Biochemist: The target is the head-to-tail stopper of a Caudoviricetes phage, with this sequence: MSGSMRLHNPGQFEQVFDTAGHVLAGGESRVVTETDDYTDTLISRGVILSSPAEPSLIARRKKTTPQAGTTEGN

The starting nanobody is: QVQLQESGGGLVQPGGSLRLSCAASGDTSSINLMGWYRQSPGKQRELVATITSIGGTSHVYSVKGRFTISRENAKNAWYLQMNSLKPEDTGVYYCHAQSDFRPRSWGQGTQVTVSS

Here is the predicted structure of the unmutated complex.
Amino acid sequence: MSGSMRLHNPGQFEQVFDTAGHVLAGGESRVVTETDDYTDTLISRGVILSSPAEPSLIARRKKTTPQAGTTEGN
Amino acid sequence: QVQLQESGGGLVQPGGSLRLSCAASGDTSSINLMGWYRQSPGKQRELVATITSIGGTSHVYSVKGRFTISRENAKNAWYLQMNSLKPEDTGVYYCHAQSDFRPRSWGQGTQVTVSS
Repeated sequence: MSGSMRLHNPGQFEQVFDTAGHVLAGGESRVVTETDDYTDTLISRGVILSSPAEPSLIARRKKTTPQAGTTEGN
Repeated sequence: QVQLQESGGGLVQPGGSLRLSCAASGDTSSINLMGWYRQSPGKQRELVATITSIGGTSHVYSVKGRFTISRENAKNAWYLQMNSLKPEDTGVYYCHAQSDFRPRSWGQGTQVTVSS
């Protein structure tokens, strides 16, 4: 997905949100550029919420990212 | 609620191996992520490896290639195979489990000491 995604933990308990072990505290939000399959399952179950994080001012500049933005490990 | 019990720690020489086990009981059908953490003297608890219910695994860089997290399919048991142990691996190792919408569960820890 082009741009960044904002993940939010709406619950009161911290949650590990990806296979790498990154943690969102209760009520915490974090901007990420990729999710893994486990993150996606948490989103689908409503444990973690996602929303677009791309600022509208940056989007006005329309930084065209060619398909080279598929760099591995990111 | 989930209860976790670690075993398999001990004293080994550098280059040696240990296999840690974590047995889970209670409401184990809801566990969707398991992890091993460790705490060295004077340091905070740090992640070592994770495994998810959908089969993904991850190991932190310092243990990659030496440690392997795994799951026993027919049991509520998870393992950490530790090979090529180094003194830096010394610490208390904790099993950790996560279920949706619940507090993370922790075992009591098992001591691993790597000393020449």

Where does it sit?

Structural biologist: Numbering sequentially along each chain, the target offers helical residues Asp37, Tyr38, Leu42 and Arg45, and loop residues Phe13 to Val16, Asp18 to Gly21, Gly46 and Val47. The nanobody's CDR1 faces Tyr38, CDR2 spans Thr19 and the helix, and CDR3 reaches from Phe13 to Val47. All structures and binding outcomes here are computed, with no experiment behind them. Each design is compared with the parent sequence, the best so far.

Biochemist: How would you categorise Gly56Arg/Arg104Ser in the nanobody?

Structural biologist: Affinity-enhancing, by prediction, so this becomes the parent sequence. In CDR2, Gly56 only grazes the target's Thr19, whereas arginine lies against its Asp37 and forms a salt bridge, while the binder's Ile54 loses that contact. In CDR3, Ser104 gives up arginine's salt bridge to the target's Glu14. This design alone cannot separate the two edits.

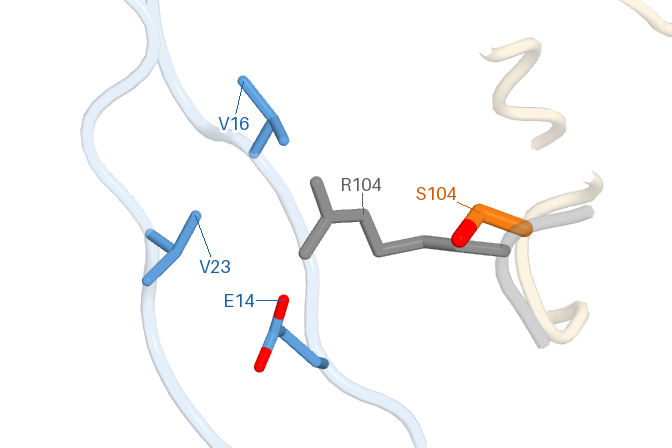
Arg104Ser near Glu14, Val16 and Val23, with the old side chain gray, the new one orange and target residues blue. Only one of the repeated predictions is pictured each time, with dashes for its possible hydrogen bonds; only those that persist from model to model count as bonds in the text.

Biochemist: Is it true that Asn32Gln would leave binding unaffected?

Structural biologist: No, predicted binding rises, and the edit is carried forward. In CDR1, Asn32 rests against the target's Tyr38. Glutamine, a methylene longer, keeps that contact and also reaches the target's Arg45, which may explain the gain.

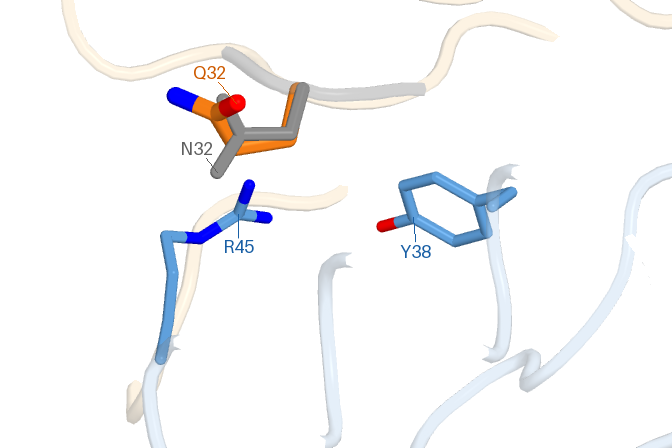
Asn32Gln beside the target's Tyr38 and Arg45.

Biochemist: Should I prioritize Gln98Leu?

Structural biologist: No, predicted binding falls sharply. Gln98 in CDR3 hydrogen-bonds to the target's Gln15, Tyr38 and Val16 backbone. Leucine is similar in size but cannot make those bonds, which is probably why the design has no reliable placement on the target.

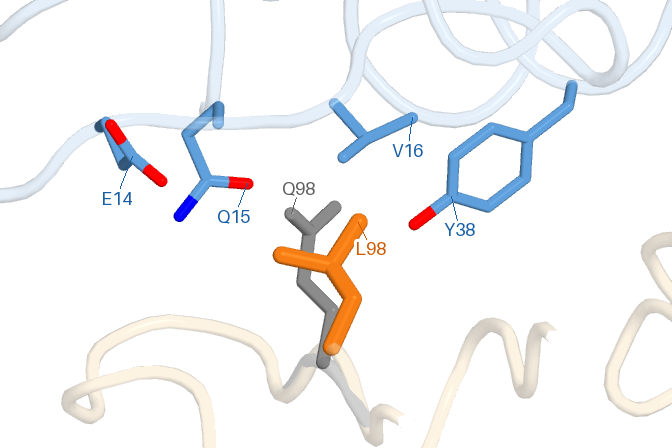
Gln98Leu laid onto the earlier design's pose, with the target's Glu14, Gln15, Val16 and Tyr38.

Biochemist: Which category does Phe101Tyr fall into?

Structural biologist: Affinity-reducing, as modelled. Phe101 in CDR3 lies over the target's Gly46 and Val47. Tyrosine keeps Val47 and hydrogen-bonds to the target's Arg45 backbone, but loses Gly46. The new bond apparently does not repay the lost packing.

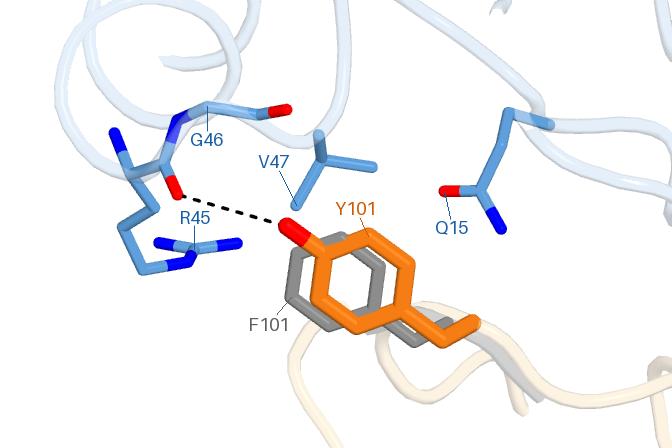
Phe101Tyr with the target's Gln15, Arg45, Gly46 and Val47.

Biochemist: Would Asp100Ser leave binding unchanged?

Structural biologist: No, a large drop is predicted. Asp100 in CDR3 forms a salt bridge with the target's Arg45 and rests on its Val47. Serine, short and uncharged, loses the bridge and only brushes Val47. The pose shifts, and the binder's Thr50 stops packing against the target's Thr19, suggesting that position 100 helps seat the whole nanobody.

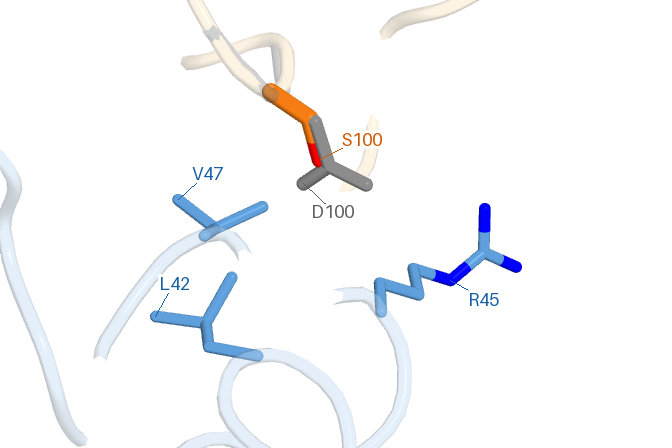
Asp100Ser near the target's Leu42, Arg45 and Val47, with the old binder laid onto the new pose.

Biochemist: Is Arg56Phe/Arg102Lys worth prioritizing?

Structural biologist: No, expected binding falls. Phe56 still touches the target's Asp37 but cannot pair with its charge. In CDR3, Arg102 skims the target's Phe13 and Gln15, while Lys102 makes a backbone hydrogen bond to Gln15. Either edit could be responsible for the decline.

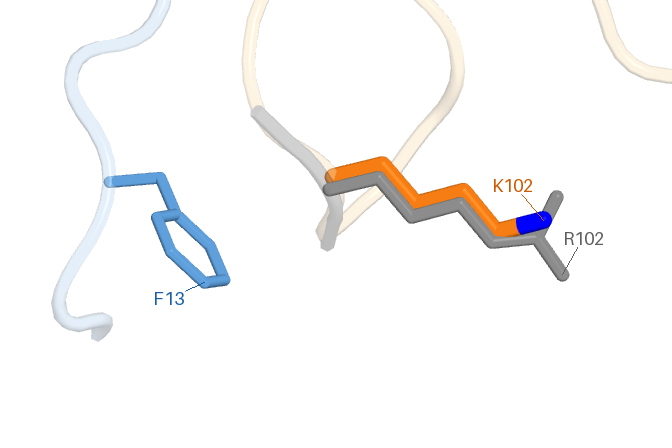
Arg102Lys near the target's Phe13.

Biochemist: How would you classify Ser58Ala/Asp100Gly?

Structural biologist: Strongly affinity-reducing in the prediction, with no dependable pose. Ser58 in CDR2, which sits against the target's Thr19, loses its hydroxyl, and Gly100 has no side chain to offer the target's Arg45 or Val47. Asp100Ser makes position 100 the likelier cause, but the edits are not separated.

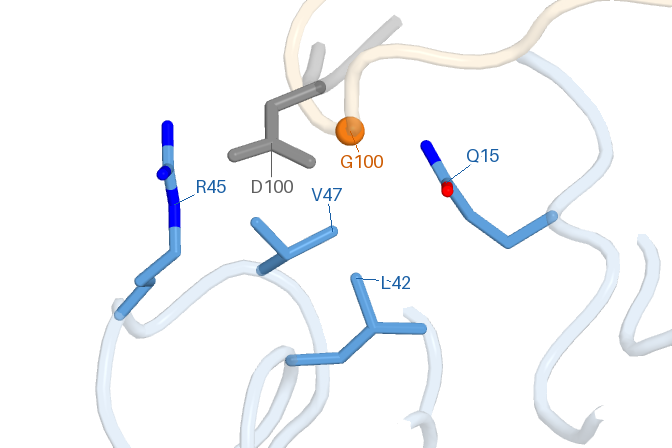
Asp100Gly with the target's Gln15, Leu42, Arg45 and Val47.

Biochemist: Is it true that Asp100Phe would leave binding unaffected?

Structural biologist: Yes, essentially unaffected in the model, so the parent sequence stays. The salt bridge goes, and the binder's Gln32 loses contact with the target's Arg45, but the ring spreads across the target's Thr41, Leu42, Arg45 and Val47. Broad nonpolar packing seems able to replace the charge pair.

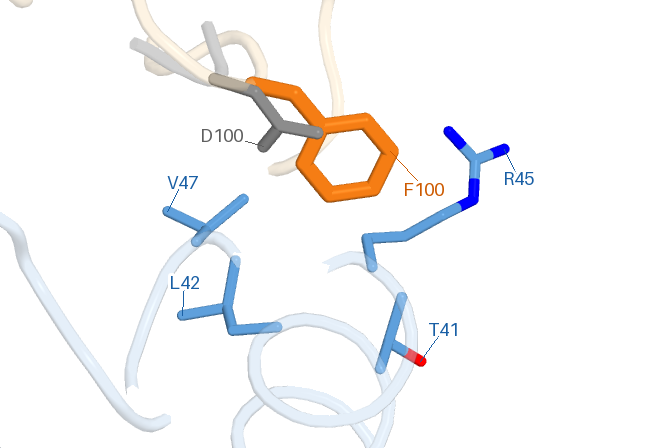
Asp100Phe against the target's Thr41, Leu42, Arg45 and Val47.

Biochemist: Should I prioritize Asp100Tyr?

Structural biologist: No, predicted binding falls. Tyrosine trades the salt bridge for the same contacts as phenylalanine, and the binder's Gln32 again loses the target's Arg45. The contacts don't explain the difference, though the hydroxyl may be costly to bury without a partner.

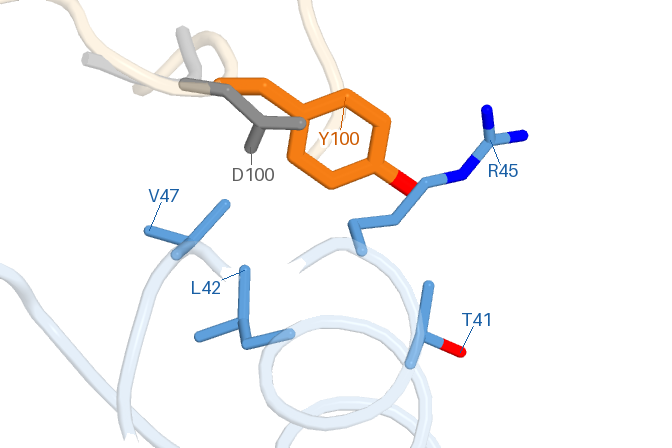
Asp100Tyr against the target's Thr41, Leu42, Arg45 and Val47.

Biochemist: How would you categorise Arg56Pro?

Structural biologist: Affinity-reducing, as computed. Arginine's salt bridge and packing with the target's Asp37 dwindle to a glancing touch. Proline also restricts the backbone, which may distort CDR2, so the lost charge need not be the cause.

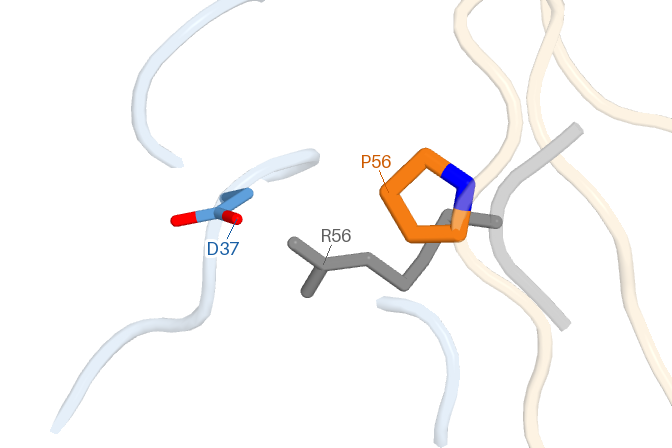
Arg56Pro beside the target's Asp37.

Biochemist: Would Arg56Gly leave binding as it is?

Structural biologist: Yes, predicted binding is about the same, and the parent sequence keeps arginine. Glycine makes no lasting target contact, so the salt bridge to the target's Asp37 appears dispensable. That points to backbone strain as proline's problem, and suggests Arg104Ser supplies the earlier gain, for reasons the contacts don't reveal.

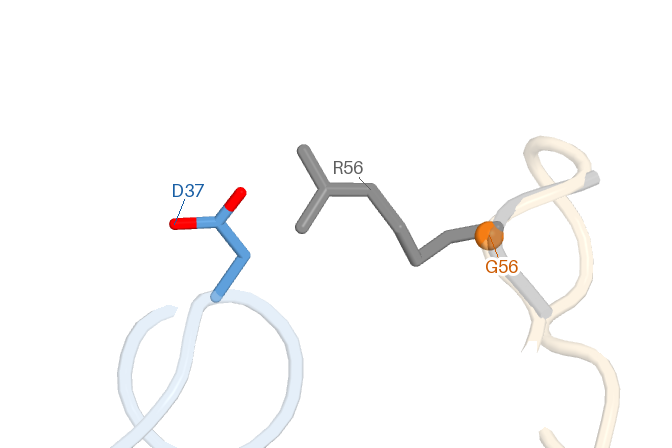
Arg56Gly beside the target's Asp37.

Biochemist: Should Gln32Thr be a priority?

Structural biologist: Yes, predicted binding rises, and this becomes the parent sequence. Threonine gives up glutamine's contact with the target's Arg45 but adds a hydrogen bond to its Tyr38 while still nestling against it. The binder's Arg56 loses its packing with the target's Asp37, keeping the salt bridge. A well-placed hydroxyl seems worth more here than reach.

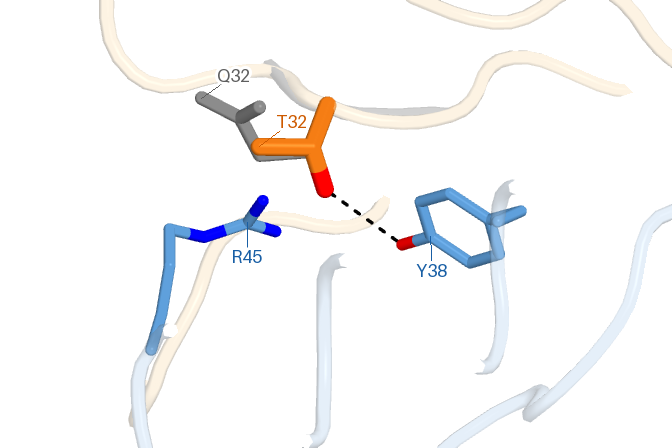
Gln32Thr with the target's Tyr38 and Arg45.

Biochemist: Where would you place Thr32Ile/Pro103Phe?

Structural biologist: Strongly affinity-reducing by prediction, and no trustworthy pose emerges. Isoleucine lacks the hydroxyl that bonds to the target's Tyr38. In CDR3, Pro103 leans on the target's Phe13, and phenylalanine adds bulk while freeing the backbone. Either change, or both, could unseat the nanobody.

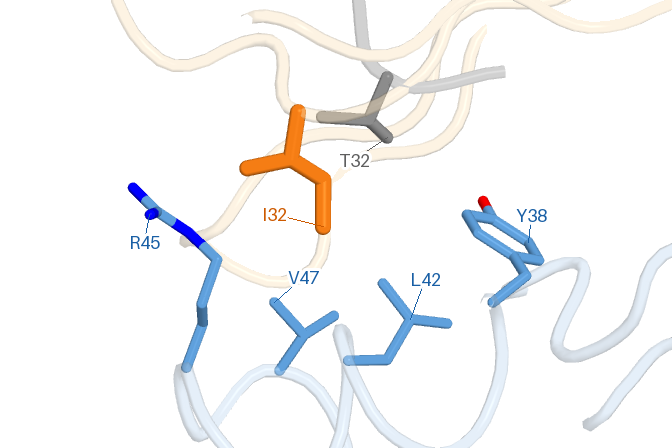
Thr32Ile with the target's Tyr38, Leu42, Arg45 and Val47.

Biochemist: With Thr32 in place, would Asp100Ser leave binding unaffected?

Structural biologist: No, modelled binding again drops steeply. Serine loses the salt bridge and makes only faint contact with the target's Arg45 and Val47, and the binder's Thr50 again loses its packing against the target's Thr19. Thr32 evidently cannot compensate.

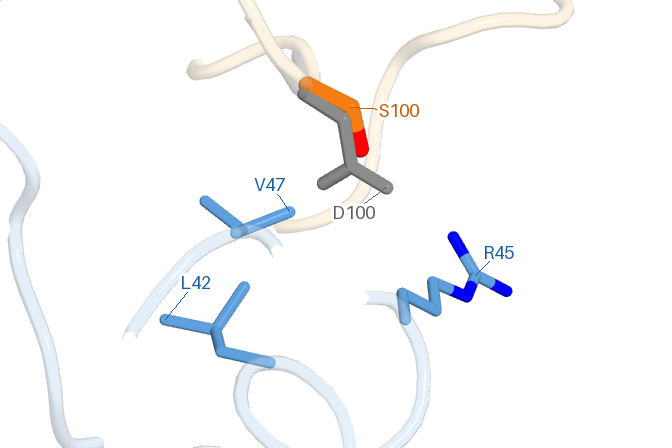
Asp100Ser with the target's Leu42, Arg45 and Val47.

Biochemist: Should I prioritize Ser58Arg?

Structural biologist: There is no particular reason to, as predicted binding is about the same and the parent sequence stands. Arginine keeps serine's contact with the target's Thr19 and extends to its Ala20, while the binder's Arg102 gains a backbone hydrogen bond to the target's Gln15. Position 58 seems to have room for a long side chain without rewarding it.

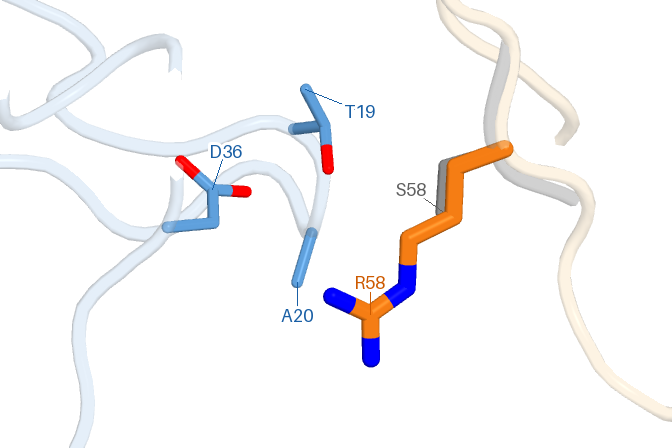
Ser58Arg near the target's Thr19, Ala20 and Asp36.

Biochemist: How would you categorise Asp100Asn?

Structural biologist: Affinity-reducing in the model. Asparagine has nearly aspartate's shape and keeps the contact with the target's Val47, but loses the salt bridge to its Arg45. This suggests that the charge itself matters, while the retained packing may explain why the loss is milder than with serine.

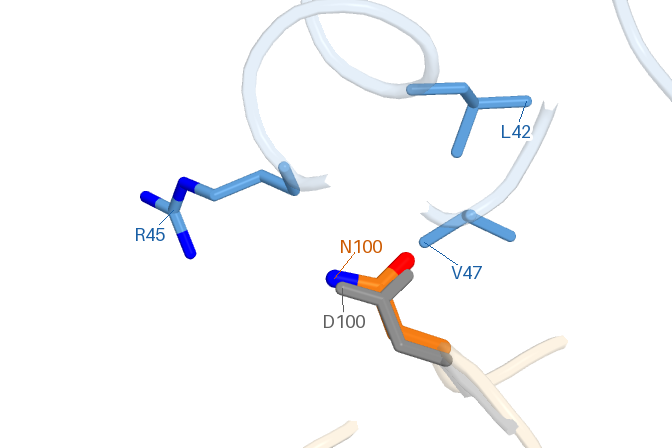
Asp100Asn with the target's Leu42, Arg45 and Val47.

Biochemist: Is it true that Leu33Ser would leave binding unaffected?

Structural biologist: No, predicted binding drops heavily, and the design finds no convincing pose. Leu33 in CDR1 fits against the target's Val16 and Tyr38, linking loop and helix. A small polar serine probably leaves that hydrophobic space unfilled.

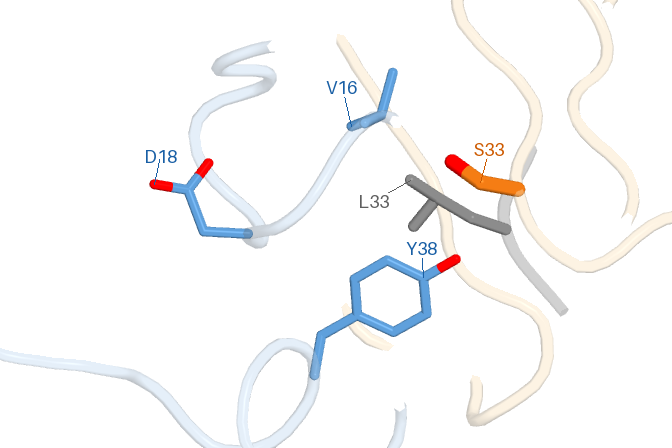
Leu33Ser with the target's Val16, Asp18 and Tyr38.

Biochemist: Should I prioritize Leu33Phe?

Structural biologist: No, expected binding falls sharply. Like leucine, phenylalanine contacts the target's Val16 and Tyr38. However, the binder's Thr50 loses its packing against the target's Thr19, while its Ile54 gains the target's Asp37. The larger ring may tilt the nanobody, so fit seems to matter as well as hydrophobicity.

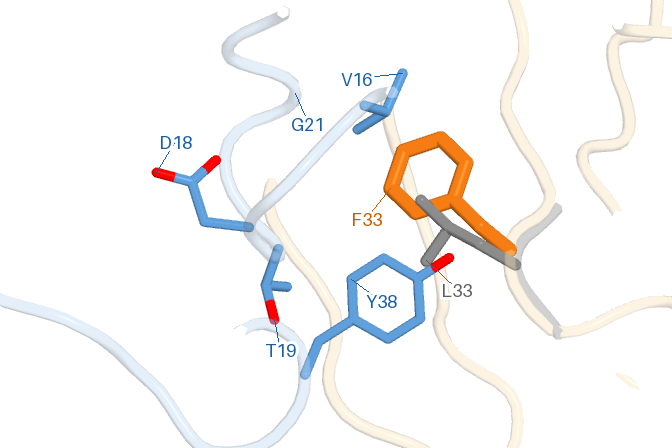
Leu33Phe with the target's Val16, Asp18, Thr19, Gly21 and Tyr38.

Biochemist: Which design is best overall?

Structural biologist: The one carrying Asn32Thr/Gly56Arg/Arg104Ser, which is predicted to bind far better than the start and has a confidently modelled interface: QVQLQESGGGLVQPGGSLRLSCAASGDTSSITLMGWYRQSPGKQRELVATITSIGRTSHVYSVKGRFTISRENAKNAWYLQMNSLKPEDTGVYYCHAQSDFRPSSWGQGTQVTVSS

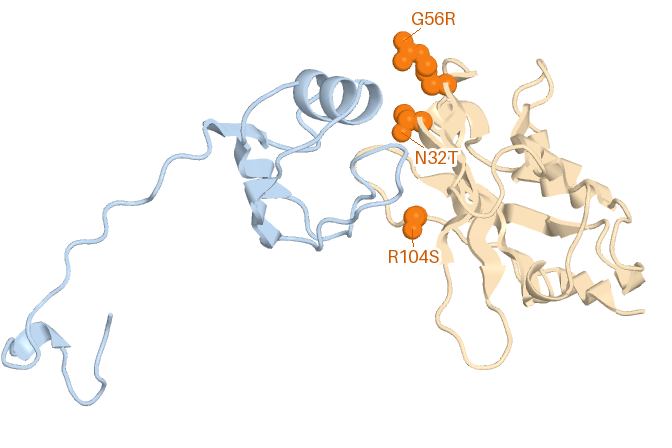
The whole final complex, with the target pale blue, the binder pale orange and side chains that differ from the start as orange spheres.

Biochemist: So what does this target want from a binder?

Structural biologist: The predictions favor a close fit around its Val16 and Tyr38: leucine at binder position 33, glutamine at 98 for hydrogen bonds, and threonine at 32 to bond with Tyr38. At the target's Arg45 and Val47, they favor aspartate at binder position 100, with phenylalanine about as good, and phenylalanine at 101. The binder's Thr50 against the target's Thr19 and Pro103 against its Phe13 complete the fit, though neither is edited alone. Binder positions 56 and 58 are more forgiving, and serine at 104 accompanies a gain.

They disfavor serine or phenylalanine at binder position 33, leucine at 98, serine, asparagine or tyrosine at 100, tyrosine at 101 and proline at 56. An extra contact does not by itself improve predicted binding, so preserving the central packing and hydrogen bonds comes first.